Target, a bacterial cupin type-2 domain-containing protein: MAFLKENNMDKEIIGPERKRYLGHTDQLMMVVIDFYDGPGEAADPPHSHPHEQISYVAAGELIVHIGDDSTRLGPGDIFTVPPNVAHTVQLLSKHVRLVDTFTPLREDFLK

Starting design, a 73-residue minibinder: SPADRERKQVRKLAFALQKVVVEKVRALEKEGSEEAKAKIKELEGLNDSFKKNFAKMTAEDAQKYLDEAEAVN

Backbone model:
């Protein structure tokens, strides 16, 4: 429970060439998502959720759209998404790794 | 290019759709009736269909989704 090593974690396939794994406490969730299908010709479809989100770019490059704003981000960069604000990404490299954090827990990811 | 402009328009309409869906779902959740719950499911189904078709939809298609969501009430 306290130690979650990547090589021991089950990775969920969430689409062609996309995988995730996650850990959580009672109130916080961290999700590591790998995209292997970049660069994209366009942004993915946007979505929203009531959960607050902070995300960290661990690898690769992407354009992040949050509401009316967008910018290019790369490794080391952070973005934040308030509750219910639409957001999406456009991959700019073959591989992108995002670390997404949420509160409250994304219960839809636990099923 | 014309294709790039269309994809930007589709994205613009997609963001507008998300805003409409969020606003309506929150209002319907406050009502809490069985009728409101059915409308929430309708909006969620629209959103799911939109996501499945997003990659190849035209701006005209995206506008139809937005119009449909705006008509729920």
């Amino acid at each position: 429970m306290a130690f979650l090593k990547e090589n021991n974690m089950d990775k969920e396939i969430i689409g062609p060439e996309r995988k995730r794994y996650l850990g959580h406490t009672d109130q916080l969730m961290m999700v590591v998502i790998d995209f292997y299908d970049g660069p994209g010709e366009a942004a993915d479809p946007p979505h929203s959720h009531p959960h607050e989100q902070i995300s960290y770019v661990a690898a690769g490059e992407l354009i992040v759209h949050i509401g009316d704003d967008s910018t290019r981000l790369g490794p080391g960069d952070i973005f934040t998404v308030p509750p219910n604000v639409a957001h999406t990404v456009q991959l700019l490299s073959k591989h992108v790794r995002l670390v997404d954090t949420f509160t409250p827990l994304r219960e839809d990811f636990l099923k | 290019s014309p294709a790039d402009r269309e994809r930007k328009q589709v994205r613009k309409l997609a963001f507008a759709l998300q805003k409409v869906v969020v606003e309506k779902v929150r209002a319907l959740e406050k009502e809490g009736s069985e009728e409101a719950k059915a409308k929430i499911k309708e909006l969620e189904g629209l959103n799911d269909s939109f996501k499945k078709n997003f990659a190849k939809m035209t701006a005209e298609d995206a506008q139809k989704y937005l119009d449909e969501a705006e008509a729920v009430n």

The site on the target comprises a loop from Ala42 to Ser48, loop residues Gly67, Asn84 and Ala86, and strand residues His65, His87 and Thr88. The binder faces it with Arg11, Ala14, Phe15, Gln18 and Val22 on helix 1, and Lys51 and Phe54 on helix 2.

All structures and binding changes here are computed predictions, not measurements. Every mutation is in the binder, and each design is built on and compared with the reference, the best design so far.

## Design 1

Does changing phenylalanine 15 to tryptophan and phenylalanine 54 to isoleucine improve affinity?

Result: No, predicted affinity drops sharply. In the reference, Phe15 nestles among target Pro46, His65, Gly67, Ala86, His87 and Thr88, while Phe54 covers target Asp44, Pro45 and Pro46. The variant cannot be placed reliably, and neither mutation can be blamed alone.

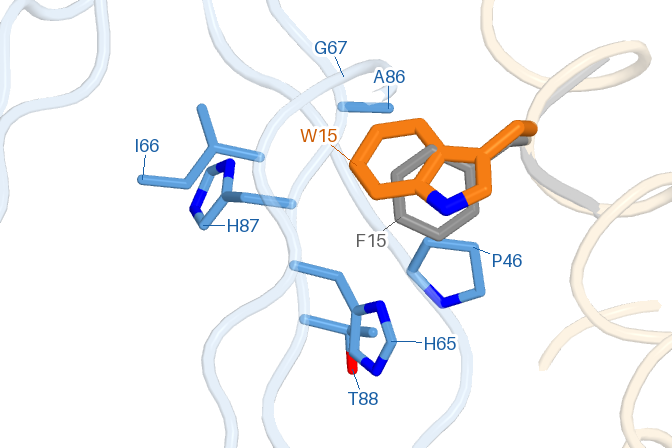
Phenylalanine 15 (gray) to tryptophan (orange), overlaid on the reference pose, with target residues including Pro46 and His65 in blue. Here and below, any dashes link polar atoms that lie close in one sampled model; the text goes by what most predictions agree on, which may be fewer bonds.

## Design 2

Statement: changing phenylalanine 15 to tyrosine and phenylalanine 54 to tryptophan impairs recognition. True?

Result: True, predicted recognition is badly impaired. No dependable binding geometry emerges. Both positions stay aromatic, but the added hydroxyl or the larger ring may fit poorly around target Pro46.

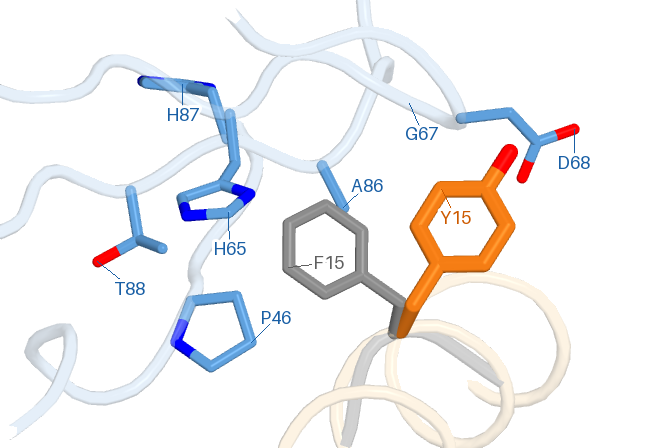
Phenylalanine 15 to tyrosine, overlaid on the reference pose, near target His65, Gly67 and Asp68.

## Design 3

Can the arginine 26 to lysine variant out-bind the reference?

Result: No, it is predicted to tie, so arginine stays. Either side chain on helix 1 only grazes target Asn84, and the positive charge is preserved.

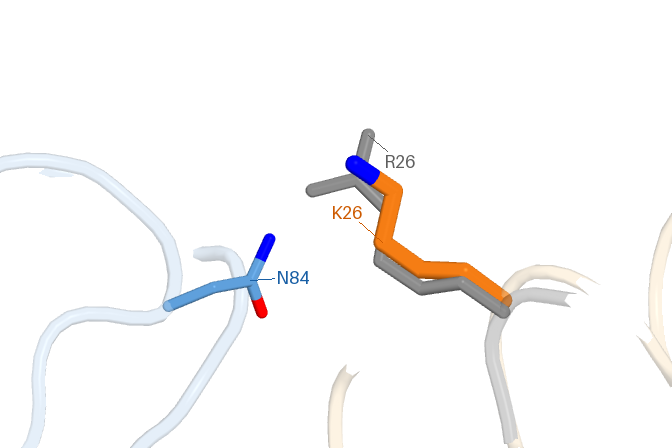
Arginine 26 to lysine, with target Asn84.

## Design 4

Does phenylalanine 15 to leucine represent an improvement in binding?

Result: No, a large predicted regression. The binder's placement becomes uncertain. Leucine is hydrophobic, but its shorter, branched side chain may not span the surface that the ring covers between target Pro46 and His65.

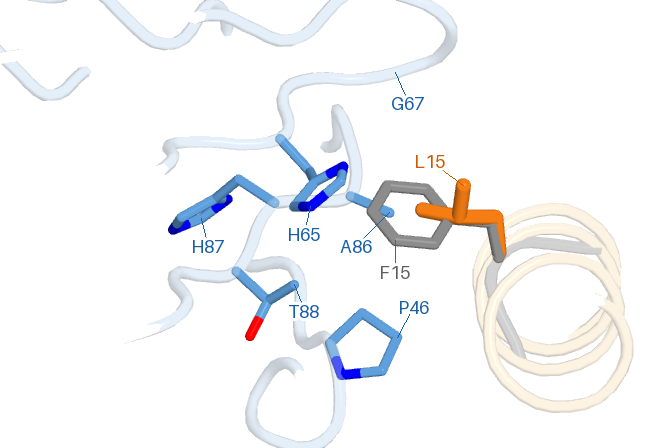
Phenylalanine 15 to leucine, overlaid on the reference pose, near target Pro46, His65 and His87.

## Design 5

Could you say whether valine 22 to histidine improves affinity?

Result: No, computed affinity falls steeply. Val22 rests against target Asn84, whereas the variant has no well-defined docking. A larger, more polar ring may be hard to accommodate there.

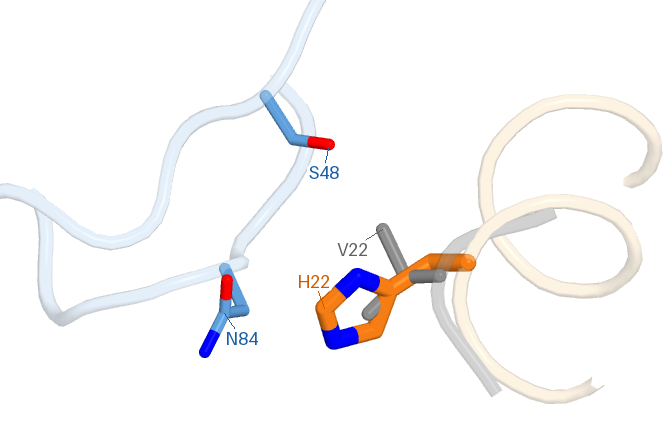
Valine 22 to histidine, with target Ser48 and Asn84.

## Design 6

Statement: phenylalanine 15 to alanine impairs recognition. True?

Result: True, modelled recognition suffers greatly. A methyl group probably leaves bare most of the surface the ring covers, although the model gives no trustworthy complex to confirm this.

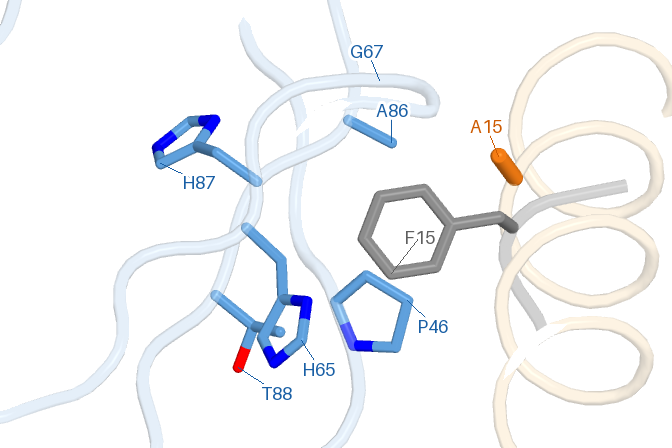
Phenylalanine 15 to alanine, near target Pro46, His65 and Ala86.

## Design 7

Can a variant with arginine 11 to tyrosine and valine 22 to histidine out-bind the reference?

Result: No, it is predicted to fall far short. In the reference these positions meet target His65 and Asn84, respectively; the variant's contacts are unresolved. Histidine 22 is very damaging alone, so this says little about tyrosine 11.

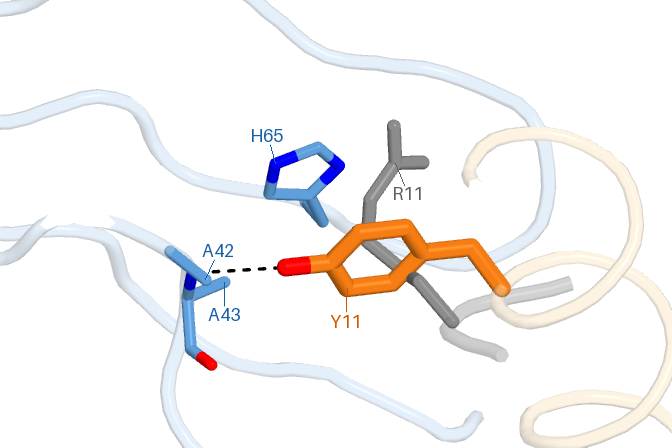
Arginine 11 to tyrosine, with target Ala42, Ala43 and His65.

## Design 8

Is binding improved by alanine 14 to methionine together with phenylalanine 54 to methionine?

Result: No, the prediction is a major regression. Both original residues touch target Pro46, from different helices. With two mutations and no reliable bound structure, this design alone cannot show which matters.

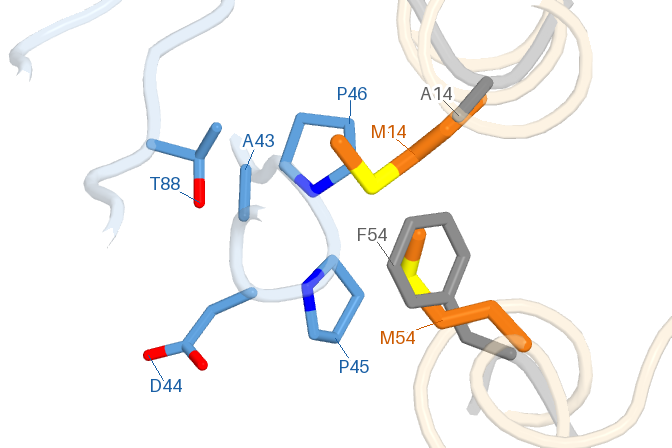
Phenylalanine 54 to methionine and alanine 14 to methionine, overlaid on the reference pose, near target Asp44, Pro45 and Pro46.

## Design 9

Does arginine 7 to tryptophan raise affinity?

Result: No, predicted affinity drops. Arg7, on helix 1, merely brushes target Ala42, yet the variant cannot be positioned with confidence. So faint a contact does not explain the loss.

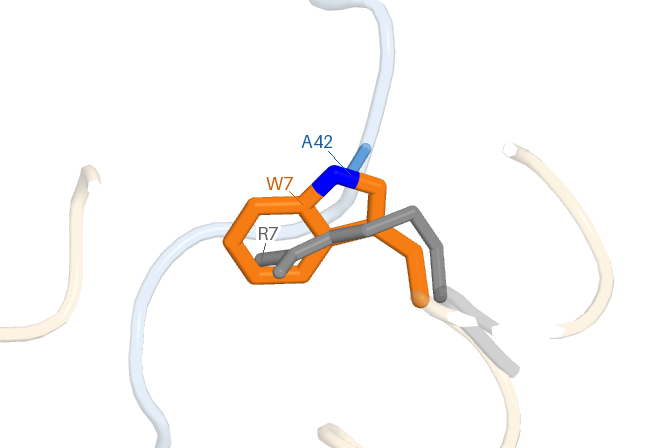
Arginine 7 to tryptophan, with target Ala42.

## Design 10

Statement: phenylalanine 15 to asparagine impairs recognition. True?

Result: True, recognition is expected to be much poorer. The model settles on no clear arrangement. A short, polar amide probably cannot replace the ring's broad nonpolar contact, and it is costly to bury without hydrogen-bond partners.

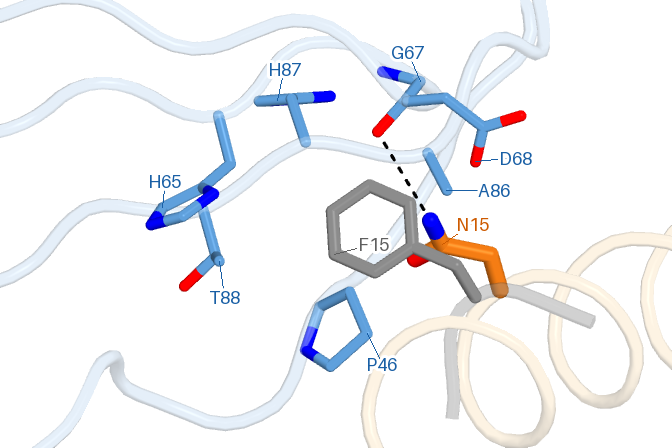
Phenylalanine 15 to asparagine, near target Pro46, His65 and Gly67.

## Design 11

Can a variant with glutamine 18 to valine and arginine 26 to glutamine out-bind the reference?

Result: Yes, in the prediction it can, and both mutations enter the new reference. Val18 keeps glutamine's contacts with target Pro46 and Ala86 and adds target His47. Gln26, like arginine, only skims target Asn84. A compact hydrophobic group plausibly suits the proline and alanine surface, but neither mutation is tested alone.

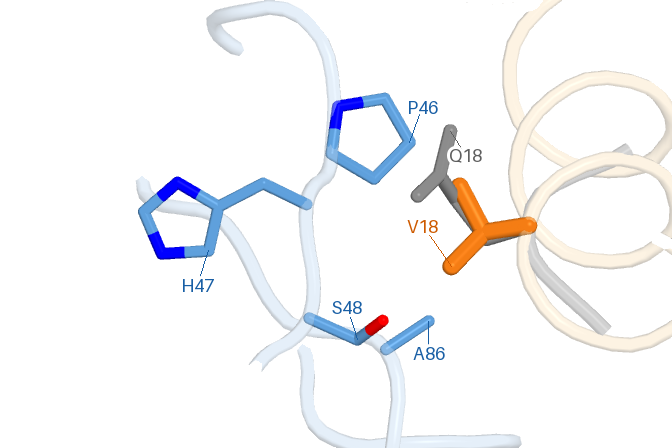
Glutamine 18 to valine, with target Pro46, His47, Ser48 and Ala86.

## Design 12

Does arginine 11 to asparagine represent an improvement in binding?

Result: No, a predicted regression. Arg11 lies against target His65, while Asn11 makes no lasting contact with the target. Asparagine probably lacks the nonpolar reach of arginine's stem.

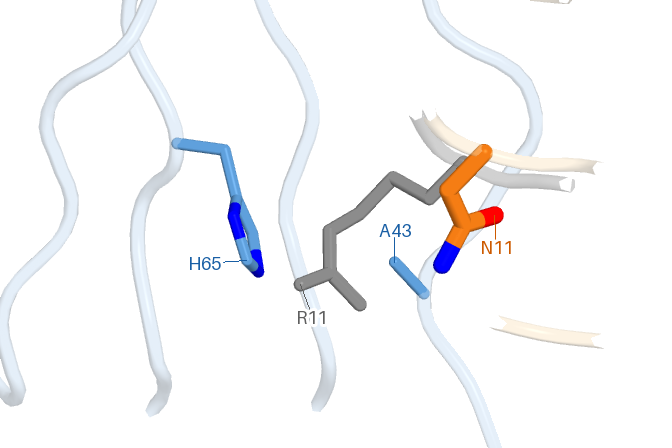
Arginine 11 to asparagine, with target Ala43 and His65.

## Design 13

Could you say whether phenylalanine 15 to methionine improves affinity?

Result: No, predicted affinity is steady, and Phe15 stays. Met15 loses target Thr88 but keeps the ring's other partners. Its long, flexible, nonpolar chain may follow this surface better than leucine, alanine or asparagine can, though those are tested in a different reference.

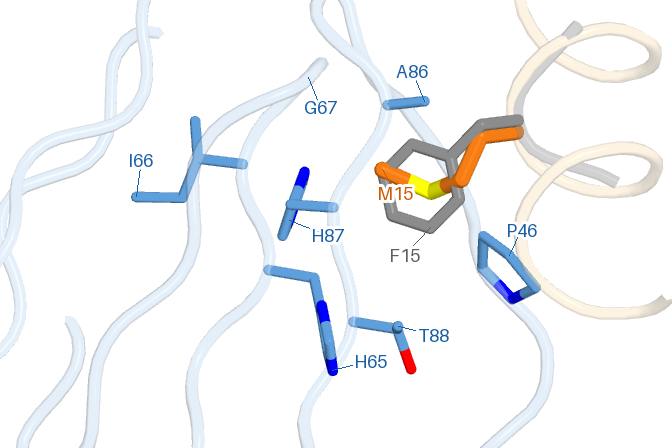
Phenylalanine 15 to methionine, near target Pro46, His65 and Thr88.

## Design 14

Statement: arginine 11 to leucine impairs recognition. True?

Result: Not true; modelled recognition improves, and this becomes the reference. Leu11 retains target His65 and also reaches target Ala43. Taken with the asparagine result, this suggests that the position benefits from nonpolar bulk and needs no positive charge.

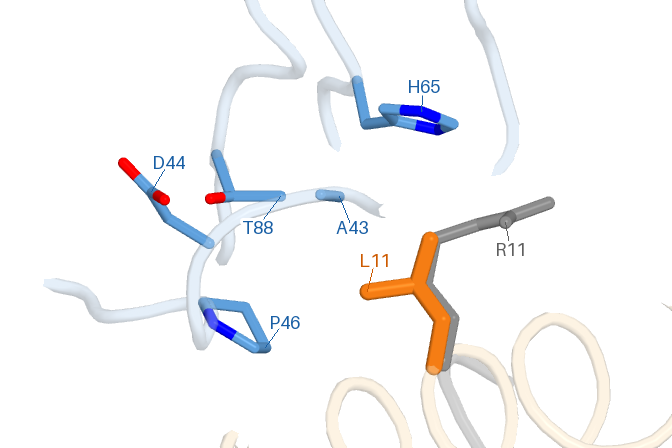
Arginine 11 to leucine, near target Ala43, Pro46 and His65.

## Design 15

Can the phenylalanine 50 to methionine variant out-bind the reference?

Result: Yes, it is predicted to, and Met50 is carried forward. Phe50, on helix 2, has no consistent contact with the target, whereas Met50 meets target Pro46. The flexible chain can presumably bend toward the proline where a rigid ring cannot.

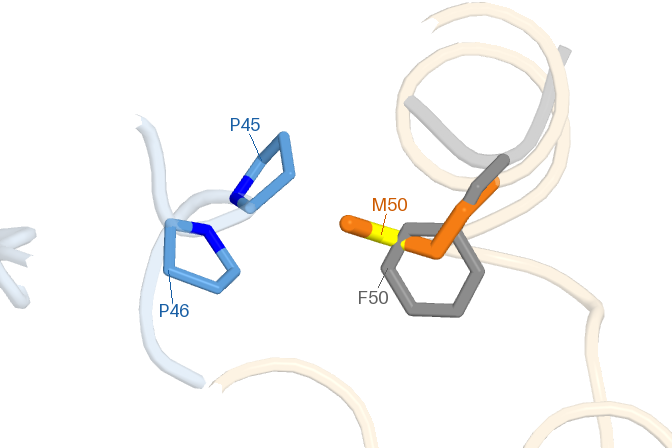
Phenylalanine 50 to methionine, with target Pro45 and Pro46.

## Design 16

With Leu11 and Met50 now in the binder, is phenylalanine 15 to methionine an improvement?

Result: No; computed binding is neither better nor worse, so Phe15 remains. Met15 again gives up target Thr88, while binder Leu11 gains a contact with target Pro46. The tolerance for methionine thus holds in a second background.

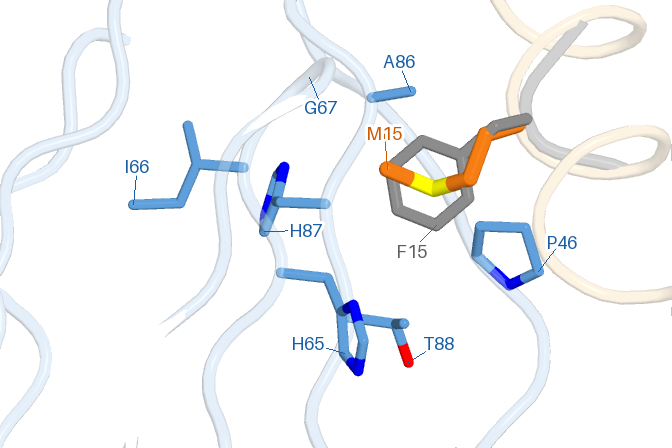
Phenylalanine 15 to methionine, near target Pro46, His87 and Thr88.

## Design 17

Does valine 18 to serine increase affinity?

Result: No, predicted affinity plunges. Val18 presses against target Pro46, His47 and Ala86, but Ser18 makes only glancing contact with target Ser48 and Ala86. Binder Met50 also loses target Pro46, suggesting that a small polar residue here loosens the neighboring packing too.

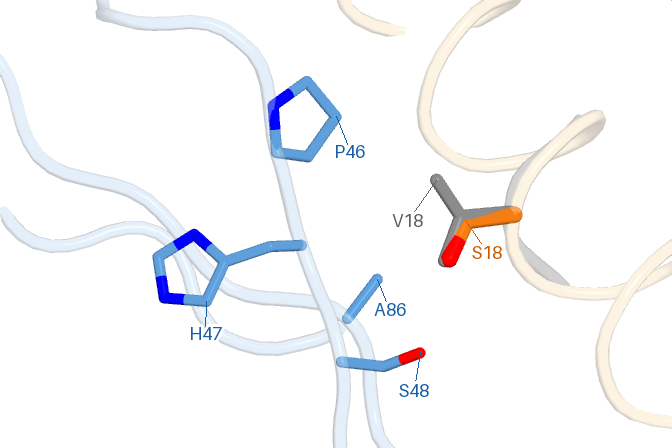
Valine 18 to serine, with target Pro46, His47, Ser48 and Ala86.

## Design 18

Statement: alanine 14 to methionine impairs recognition. True?

Result: Not true; predicted recognition stays steady, and Ala14 is kept. Either residue contacts target Pro46, and the extra length finds no new partner. This hints that losing Phe54 is the trouble in design 8, although the references differ.

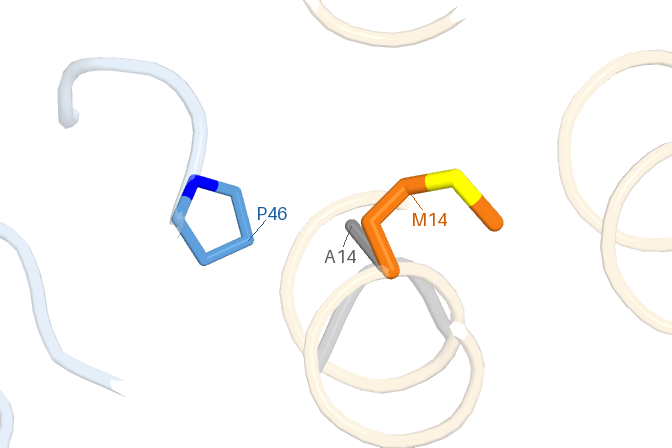
Alanine 14 to methionine, with target Pro46.

## What this target wants

The best overall is design 15: SPADRERKQVLKLAFALVKVVVEKVQALEKEGSEEAKAKIKELEGLNDSMKKNFAKMTAEDAQKYLDEAEAVN

It is predicted to bind far better than the start, with a confidently modelled interface. It carries arginine 11 to leucine, glutamine 18 to valine, arginine 26 to glutamine and phenylalanine 50 to methionine.

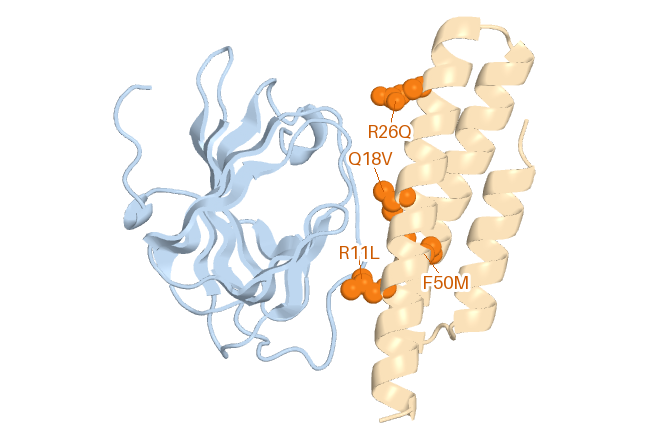
The final complex, with the target pale blue, the binder pale orange and side chains that differ from the start as orange spheres.

The predictions favor nonpolar side chains gathered around target Pro46, supplied by binder positions 14, 15, 18, 50 and 54. On helix 1, they favor leucine at 11, phenylalanine or methionine at 15, and compact valines at 18 and 22. Position 14 accepts alanine or methionine, and 26 appears peripheral. On helix 2, they favor flexible methionine at 50. Phe54 seems worth keeping, although it is only changed alongside other mutations. Lys51 lies against target Pro45 and His47 but is untested.

The predictions disfavor leucine, alanine or asparagine at binder position 15, short polar residues at 11 and 18, histidine at 22 and tryptophan at 7. They also warn against enlarging the ring at 15 while replacing Phe54.